Designing a minibinder for a bacterial DUF3151 domain-containing protein

Target, the DUF3151 domain-containing protein: MEINDMLAPPPVELPADPAATLDPAAPATALAHPDSPLVWATRAERAIESASSDDEKLVAYAYARTGYHRSLDRLRANKWKGWGPVPWSHEPNQGVLRAIAALARAAQLIGETDEYDRCRQMLSDADPDSVGRLLDN

Starting binder, the first parent sequence: QEEVDRKLLQVIRNHRKRFLKKAKLNGGKASMEDAMFFVDTLLDLKELMEKHNASPEVWRLFRKVVREVKELQTPESLEEHEEDFEILLQ

Folding the sequences together gives this model.
Amino acid sequence: MEINDMLAPPPVELPADPAATLDPAAPATALAHPDSPLVWATRAERAIESASSDDEKLVAYAYARTGYHRSLDRLRANKWKGWGPVPWSHEPNQGVLRAIAALARAAQLIGETDEYDRCRQMLSDADPDSVGRLLDN
Amino acid sequence: QEEVDRKLLQVIRNHRKRFLKKAKLNGGKASMEDAMFFVDTLLDLKELMEKHNASPEVWRLFRKVVREVKELQTPESLEEHEEDFEILLQ
Repeated sequence: MEINDMLAPPPVELPADPAATLDPAAPATALAHPDSPLVWATRAERAIESASSDDEKLVAYAYARTGYHRSLDRLRANKWKGWGPVPWSHEPNQGVLRAIAALARAAQLIGETDEYDRCRQMLSDADPDSVGRLLDN
Repeated sequence: QEEVDRKLLQVIRNHRKRFLKKAKLNGGKASMEDAMFFVDTLLDLKELMEKHNASPEVWRLFRKVVREVKELQTPESLEEHEEDFEILLQ
């Protein structure tokens, strides 16, 4: 770690998602790669889009929370300190950005406005264009 | 050495500003996730300051910011990070 890295960190370029070559929506994929932000972001996005009952909203939130936590694990393991670029243009980063956005959306779905605001700010810190891409579309 | 100290002071000030913004967004206290990232950052910064033989001025600001960060922890986060804050305030 050098001083200049703490002033202006280089963009995070994650390695390929563990599930990159598999169907991310398949239950077998999630069971084989529960550490994959991509599989949980995919499940969360679908659950959010189809949720109508309170139980369905809570399932969506649970999936989103899982993907968020797995994303932080991968980001932290790859030198991200909660700030600095995680660009969408690097495809392996997309699952993590989607997972963060999914938690913002699921938080909104269950009325957790402070959590929405925090996740939105985290997404903006990582990749500002993804706020429009994933939340304000 | 003077330039190294200047940069370290700037790093400390930048991270302090970022921390306070995040705490404000979370109702005046750090979230568990933000606390984790800020503690990791402070531990890395301490190692960097030791490596570069930071001046007493840099250490004074660092310790002041560490105390400020500690004061803005929830009780849960403070318990989780108790050993880290002991290291940071040595």

Every structure and binding outcome here is predicted from a computed interface, not measured.

Problem: Arg18, in the binder's first helix, rests against target Trp83. What does Arg18Glu do?

Solution: Predicted binding is weaker, and the change is dropped. Glu18 still meets Trp83 but sits near target Asp125, whose salt bridge moves from binder Lys22 to Lys21. Repulsion between the two acidic side chains is the likely cost.

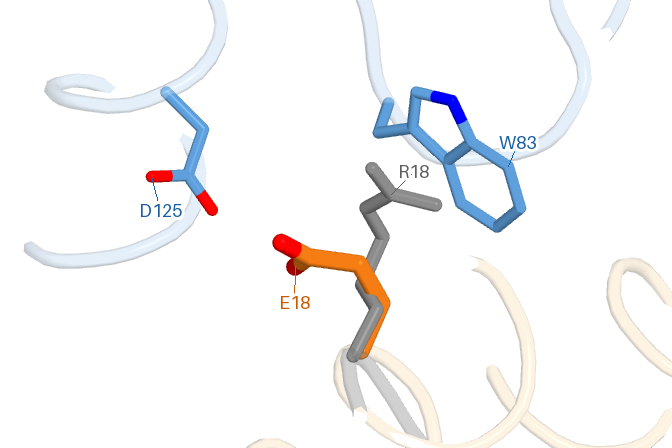
Arg18Glu, with the old side chain gray, the new one orange, and target Trp83 and Asp125 blue. The close-ups each come from a single predicted structure, whose polar contacts are dashed; the text counts only contacts that most of the models share.

Problem: Binder Val11, also in the first helix, lies against target Met6 and Leu7, while Arg18 meets target Trp83. How does Val11Leu/Arg18Asn fare?

Solution: This candidate has far weaker predicted binding and is discarded. It cannot be placed reliably on the target, so its contacts are unknown. Leucine may crowd a spot that fits valine, or asparagine may fall short of Trp83, but the effects cannot be separated.

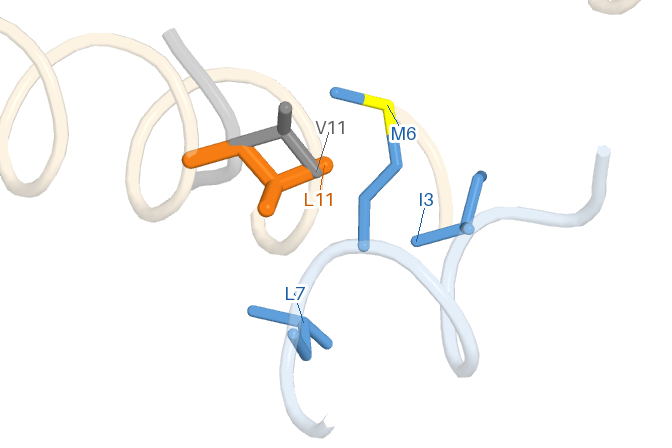
Val11Leu beside target Ile3, Met6 and Leu7.

Problem: Leu45, in the binder's second helix, touches target Met6. What follows from Leu45Tyr?

Solution: Predicted binding weakens, so leucine stays. Tyr45 still touches Met6, but binder Leu48 loses that contact and binder His15 loses target Trp83. New contacts from binder Lys21 and Glu33 do not compensate. The bulkier ring may disturb the surrounding packing.

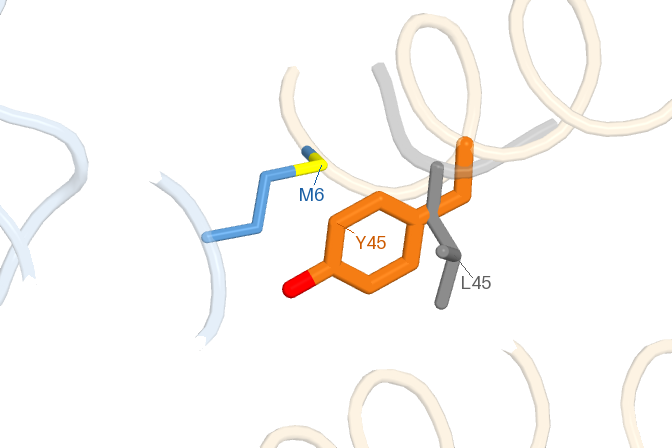
Leu45Tyr next to target Met6.

Problem: Ser31, in a binder loop, only grazes target Arg118. What does Ser31Thr do there?

Solution: Predicted binding is stronger, and this candidate becomes the parent sequence. Thr31 settles against Arg118, probably because its extra methyl group offers more surface to the long arginine side chain. Binder Glu33 also gains a hydrogen bond to target His69, while binder Lys22 gives up its salt bridge with target Asp125.

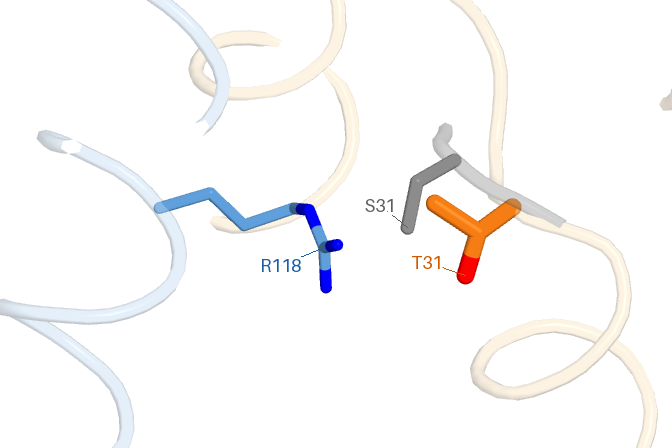
Ser31Thr with target Arg118.

Problem: Phe37, in the binder's second helix, sits among target Arg76, Trp80, Lys81 and Gly82, and binder Arg18 leans on target Trp83. What comes of Arg18Ile/Phe37Trp?

Solution: The pair gives weaker predicted binding and is not kept. Ile18 holds on to Trp83, and binder His15 adds contacts, but Trp37 trades Arg76 and Lys81 for target Leu72. Either the larger ring or the lost positive charge could be responsible.

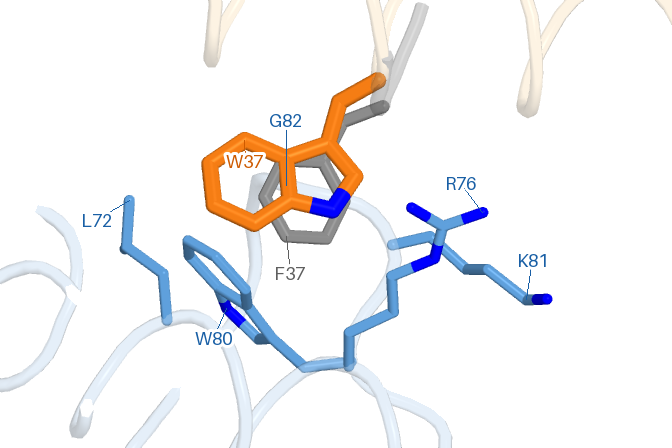
Phe37Trp among target Leu72, Arg76, Trp80, Lys81 and Gly82.

Problem: Leu25, in the binder's first helix, contacts target Gln121. How does Leu25Asn compare with the parent sequence?

Solution: Predicted binding is about the same, and Leu25 is retained. Asn25 makes no lasting target contact, while binder His15 gains a hydrogen bond to the backbone of target Met6. The leucine contact may be worth little, or the new bond may offset its loss.

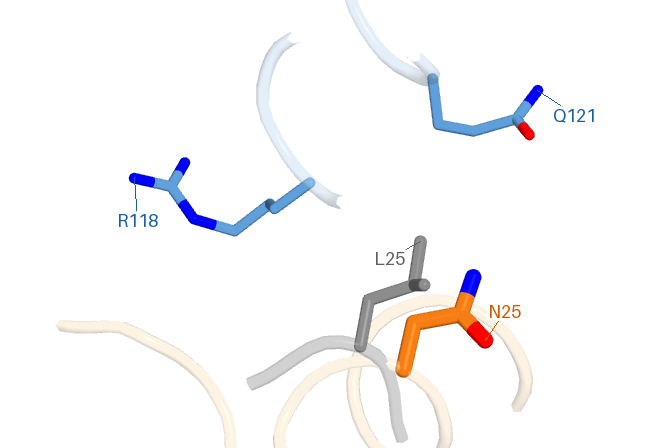
Leu25Asn near target Arg118 and Gln121.

Problem: Binder Lys29 is a loop residue with no regular target partner, and Met36, in the second helix, lies along target Arg76. What is the effect of Lys29His/Met36Gly?

Solution: Weaker predicted binding leaves the parent sequence in place. His29 finds no partner either, and Gly36 scarcely reaches Arg76. Glycine removes packing surface and tends to loosen helices, a plausible cause, although neither change is tested alone.

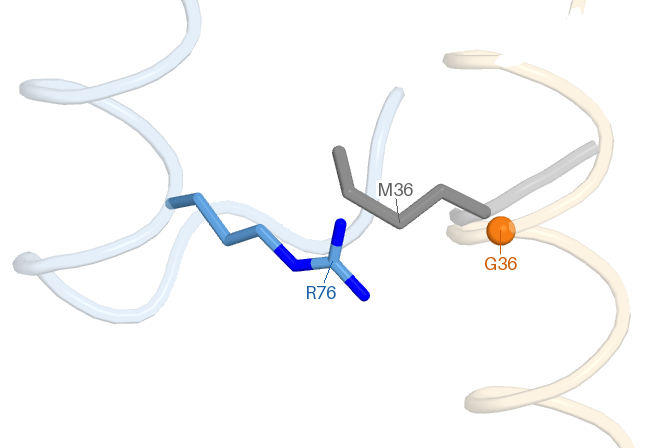
Met36Gly beside target Arg76.

Problem: Lys22, in the binder's first helix, now hydrogen-bonds to the backbone of target Gly82, and Asp40, in its second, forms a salt bridge with target Arg76. What happens with Lys22Ala/Asp40Val?

Solution: Predicted binding is much weaker, and both changes are dropped. Neither new residue holds a target contact, though binder His15 bonds to the backbone of target Met6. These nonpolar side chains cannot replace the polar links, whose combined loss probably explains the result.

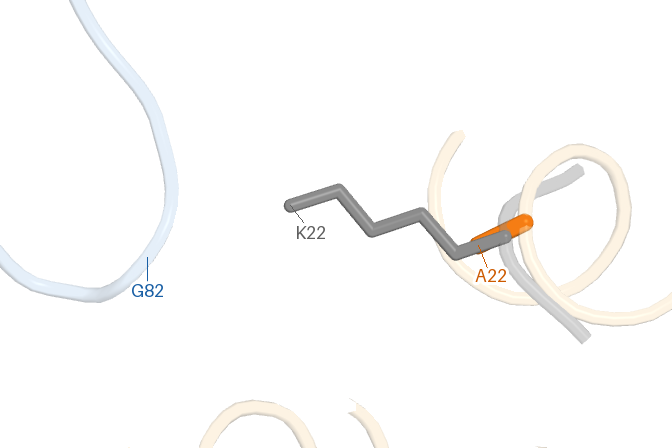
Lys22Ala with target Gly82.

Problem: Lys7, in the binder's first helix, rests on target Ile3 and hydrogen-bonds to target Asn4. Where does Lys7Val lead?

Solution: It leads to weaker predicted binding, so lysine stays. Val7 preserves the Ile3 contact, but its side chain cannot bond to Asn4. This suggests that the position uses both the carbon chain of lysine and its polar tip.

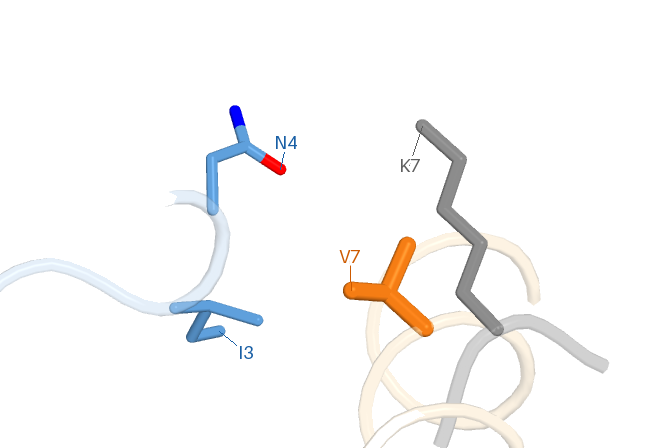
Lys7Val beside target Ile3 and Asn4.

Problem: The ring of binder Phe37 touches target Arg76, Trp80, Lys81 and Gly82. How does an acid fare here, in Phe37Asp?

Solution: Predicted binding is weaker, and the candidate is set aside. Asp37 keeps Lys81 and Gly82 and forms a salt bridge with Arg76, but loses Trp80. Binder Asp40 loses its own bridge to Arg76, and binder Glu33 no longer nestles against target His69 and Leu72. The change seems to swap one ion pair for another while sacrificing packing.

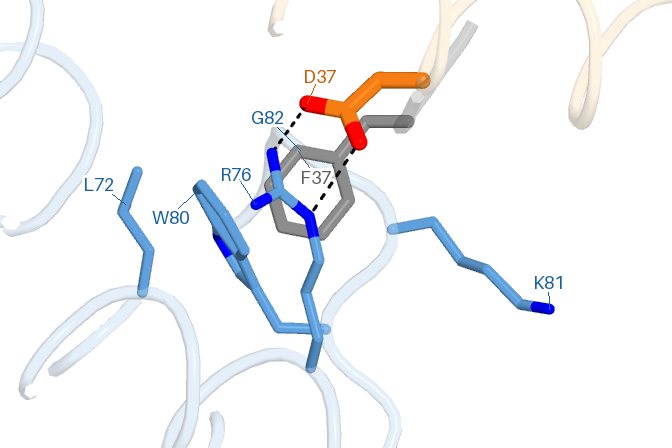
Phe37Asp among target Leu72, Arg76, Trp80, Lys81 and Gly82.

Problem: Binder Lys7 engages target Ile3 and Asn4. What does Lys7Tyr, which brings a ring and a hydroxyl group, do?

Solution: Predicted binding is far weaker, and the parent sequence stands. No dependable bound arrangement emerges, so contacts cannot explain the result. A rigid, bulky ring may be unable to fit where the flexible lysine reaches Asn4.

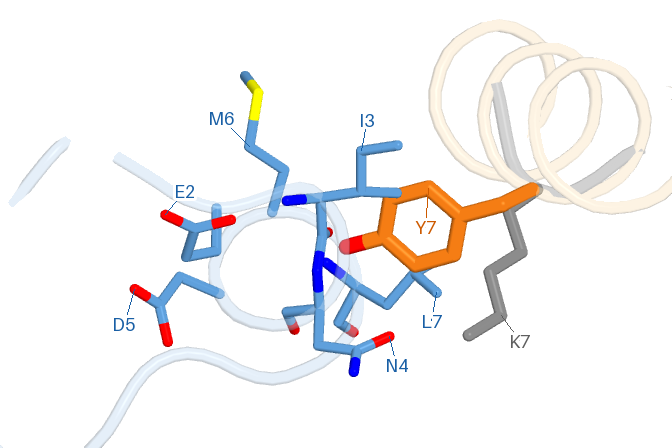
Lys7Tyr laid onto the parent's pose, with target residues Glu2 through Leu7.

Problem: Asp44, in the binder's second helix, forms a salt bridge with target Lys81. What does lengthening it with Asp44Glu do?

Solution: Predicted binding hardly moves, and Asp44 is retained. Glu44 makes the same bridge, although binder Leu48 loses touch with target Met6. The site apparently accepts an acid of either length.

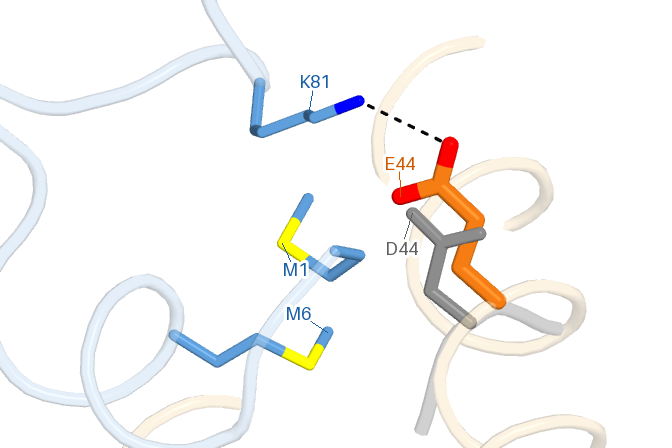
Asp44Glu with target Met1, Met6 and Lys81.

Problem: Binder Phe37 contacts target Arg76, Trp80, Lys81 and Gly82. How does Phe37Trp behave when binder Arg18 is left intact?

Solution: Alone, it also weakens predicted binding and is dropped. Trp37 loses Lys81, and binder Lys22 loses its bond to Gly82, though binder His15 gains one to target Met6. Since both aspartate and tryptophan fall short, the site seems to suit a ring of phenylalanine's size.

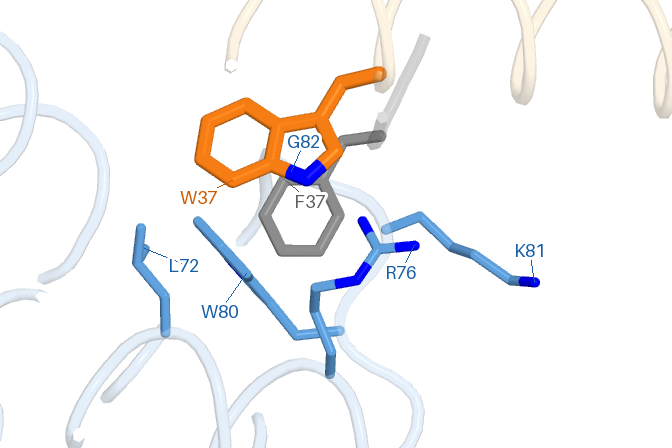
Phe37Trp with target Leu72, Arg76, Trp80, Lys81 and Gly82.

Problem: Along the binder's first helix, Lys7 meets target Ile3 and Asn4, and Arg18 meets target Trp83. What results from Lys7His/Arg18Tyr?

Solution: Much weaker predicted binding results, and neither change is kept. The candidate's placement is too uncertain for contacts to be read. Replacing two flexible, positive side chains with rings may unsettle the helix's fit at both sites.

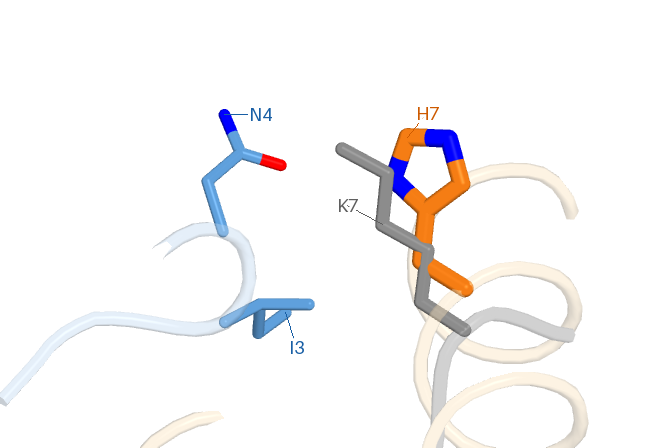
Lys7His near target Ile3 and Asn4.

Problem: What does Lys7His do by itself, at the binder position that touches target Ile3 and bonds to target Asn4?

Solution: Predicted binding is weaker, so Lys7 remains. Like valine, His7 keeps Ile3 but misses Asn4, again pointing to the value of that bond. Binder Glu33 also loses its packing against target His69. The larger drop for the preceding pair suggests that Arg18Tyr adds harm, at least alongside His7.

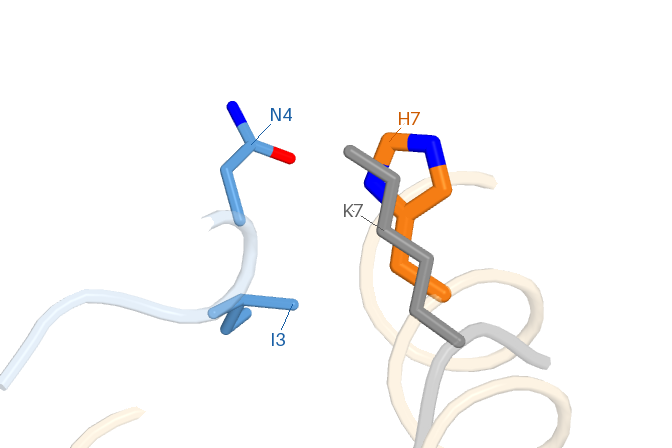
Lys7His with target Ile3 and Asn4.

Problem: Gln10, in the binder's first helix, touches target Leu7, and Leu48, in its second, lies against target Glu2, Ile3 and Met6. How does Gln10Asn/Leu48Lys fare?

Solution: The candidate is discarded, with far weaker predicted binding and no trustworthy placement on the target. Lysine may bring a charge too near the nonpolar Ile3 and Met6, and the shorter asparagine may miss Leu7. Neither change can be singled out.

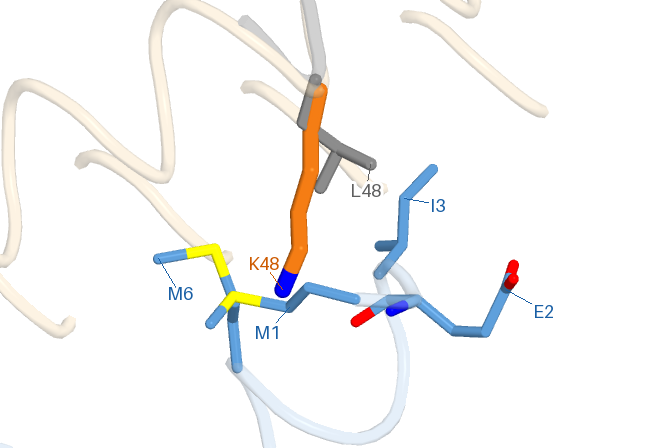
Leu48Lys laid onto the parent's pose, with target Met1, Glu2, Ile3 and Met6.

Problem: In the binder's first helix, Asp5 has no consistent target contact, and His15 rests against target Trp83. What comes of Asp5Asn/His15Phe?

Solution: Predicted binding strengthens, and both changes enter the parent sequence. Neither new residue touches the target consistently, and binder Lys22 loses its bond to target Gly82. The contacts therefore do not explain the gain, and neither change can claim it alone.

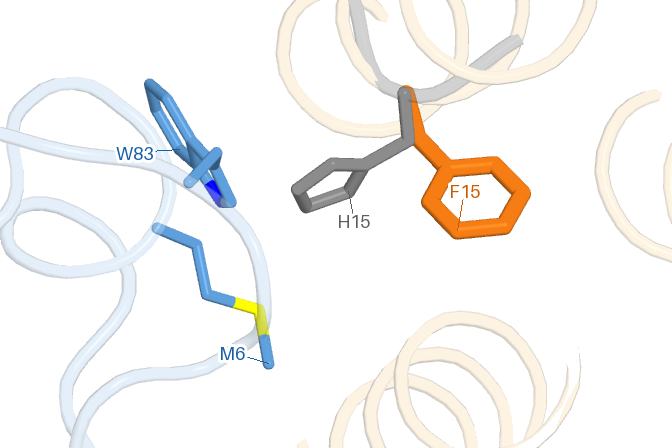
His15Phe near target Met6 and Trp83.

Problem: Thr41, in the binder's second helix, just brushes target Met6 and Lys81. What is the effect of Thr41Val?

Solution: Predicted binding is essentially unchanged, so threonine stays. Valine, with a methyl in place of the hydroxyl, rests more fully against Lys81. Their similar shapes may be why either serves.

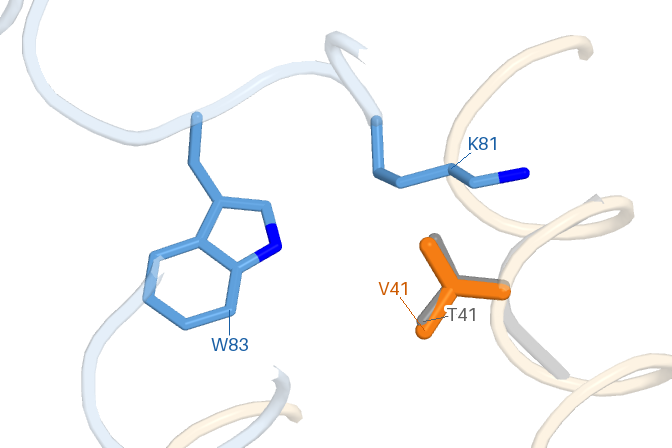
Thr41Val beside target Lys81 and Trp83.

Problem: Phe38, in the binder's second helix, has no sustained contact with the target. What does Phe38His do?

Solution: Stronger predicted binding makes this candidate the parent sequence. His38 has no sustained target contact either, but binder Lys22 regains its hydrogen bond to the backbone of target Gly82. The benefit may be indirect, perhaps through a shift in how the binder's helices sit.

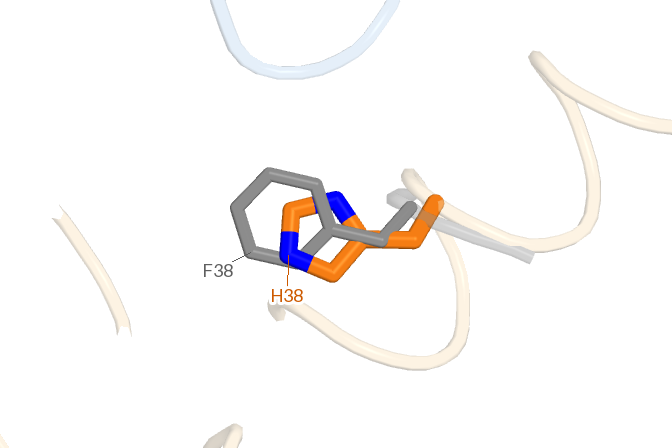
Phe38His, with no target residue close enough to be drawn.

The best design overall carries Asp5Asn/His15Phe/Ser31Thr/Phe38His, and its predicted binding is far stronger than that of the starting binder, with a confidently modeled interface.

Final binder: QEEVNRKLLQVIRNFRKRFLKKAKLNGGKATMEDAMFHVDTLLDLKELMEKHNASPEVWRLFRKVVREVKELQTPESLEEHEEDFEILLQ

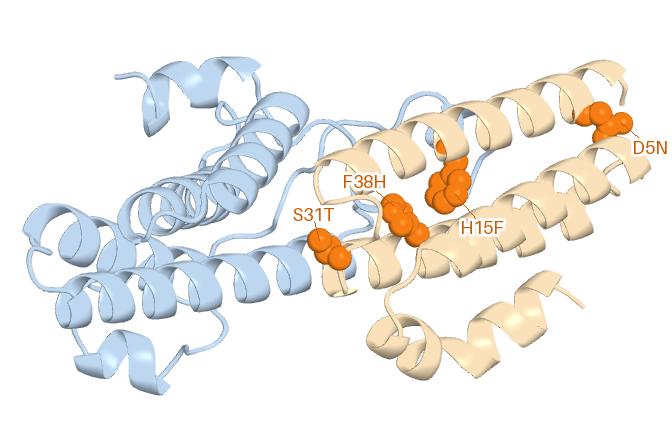
The whole final complex, with the target pale blue, the binder pale orange, and side chains that differ from the start as orange spheres.

The predictions favor a binder that covers the target's Ile3, Met6 and Leu7 with moderately sized nonpolar side chains, here Leu8, Val11, Leu45 and Leu48, flanked by Gln10 and His52. Binder position 7 does best with lysine, which both lies against this patch and bonds to target Asn4. Around target Arg76 and Trp80 through Trp83, they favor phenylalanine at binder position 37 and acids at 40 and 44 to pair with target Arg76 and Lys81. Binder Met36 and Arg18 supply packing there, and Lys22 a backbone hydrogen bond, though positions 10, 11, 22, 36, 40 and 48 are tested only in paired changes.

The predictions also favor binder Thr31 against target Arg118, with binder Glu33 bonding to target His69, as well as binder His38 and the Asn5/Phe15 pair, which make no steady contact themselves. Binder positions 25, 41 and 44 tolerate the substitutions tried. The predictions argue against valine or the tested rings at 7, an acid at 18 near target Asp125, tryptophan or aspartate at 37, tyrosine at 45, and removing the polar links at 22 and 40 together.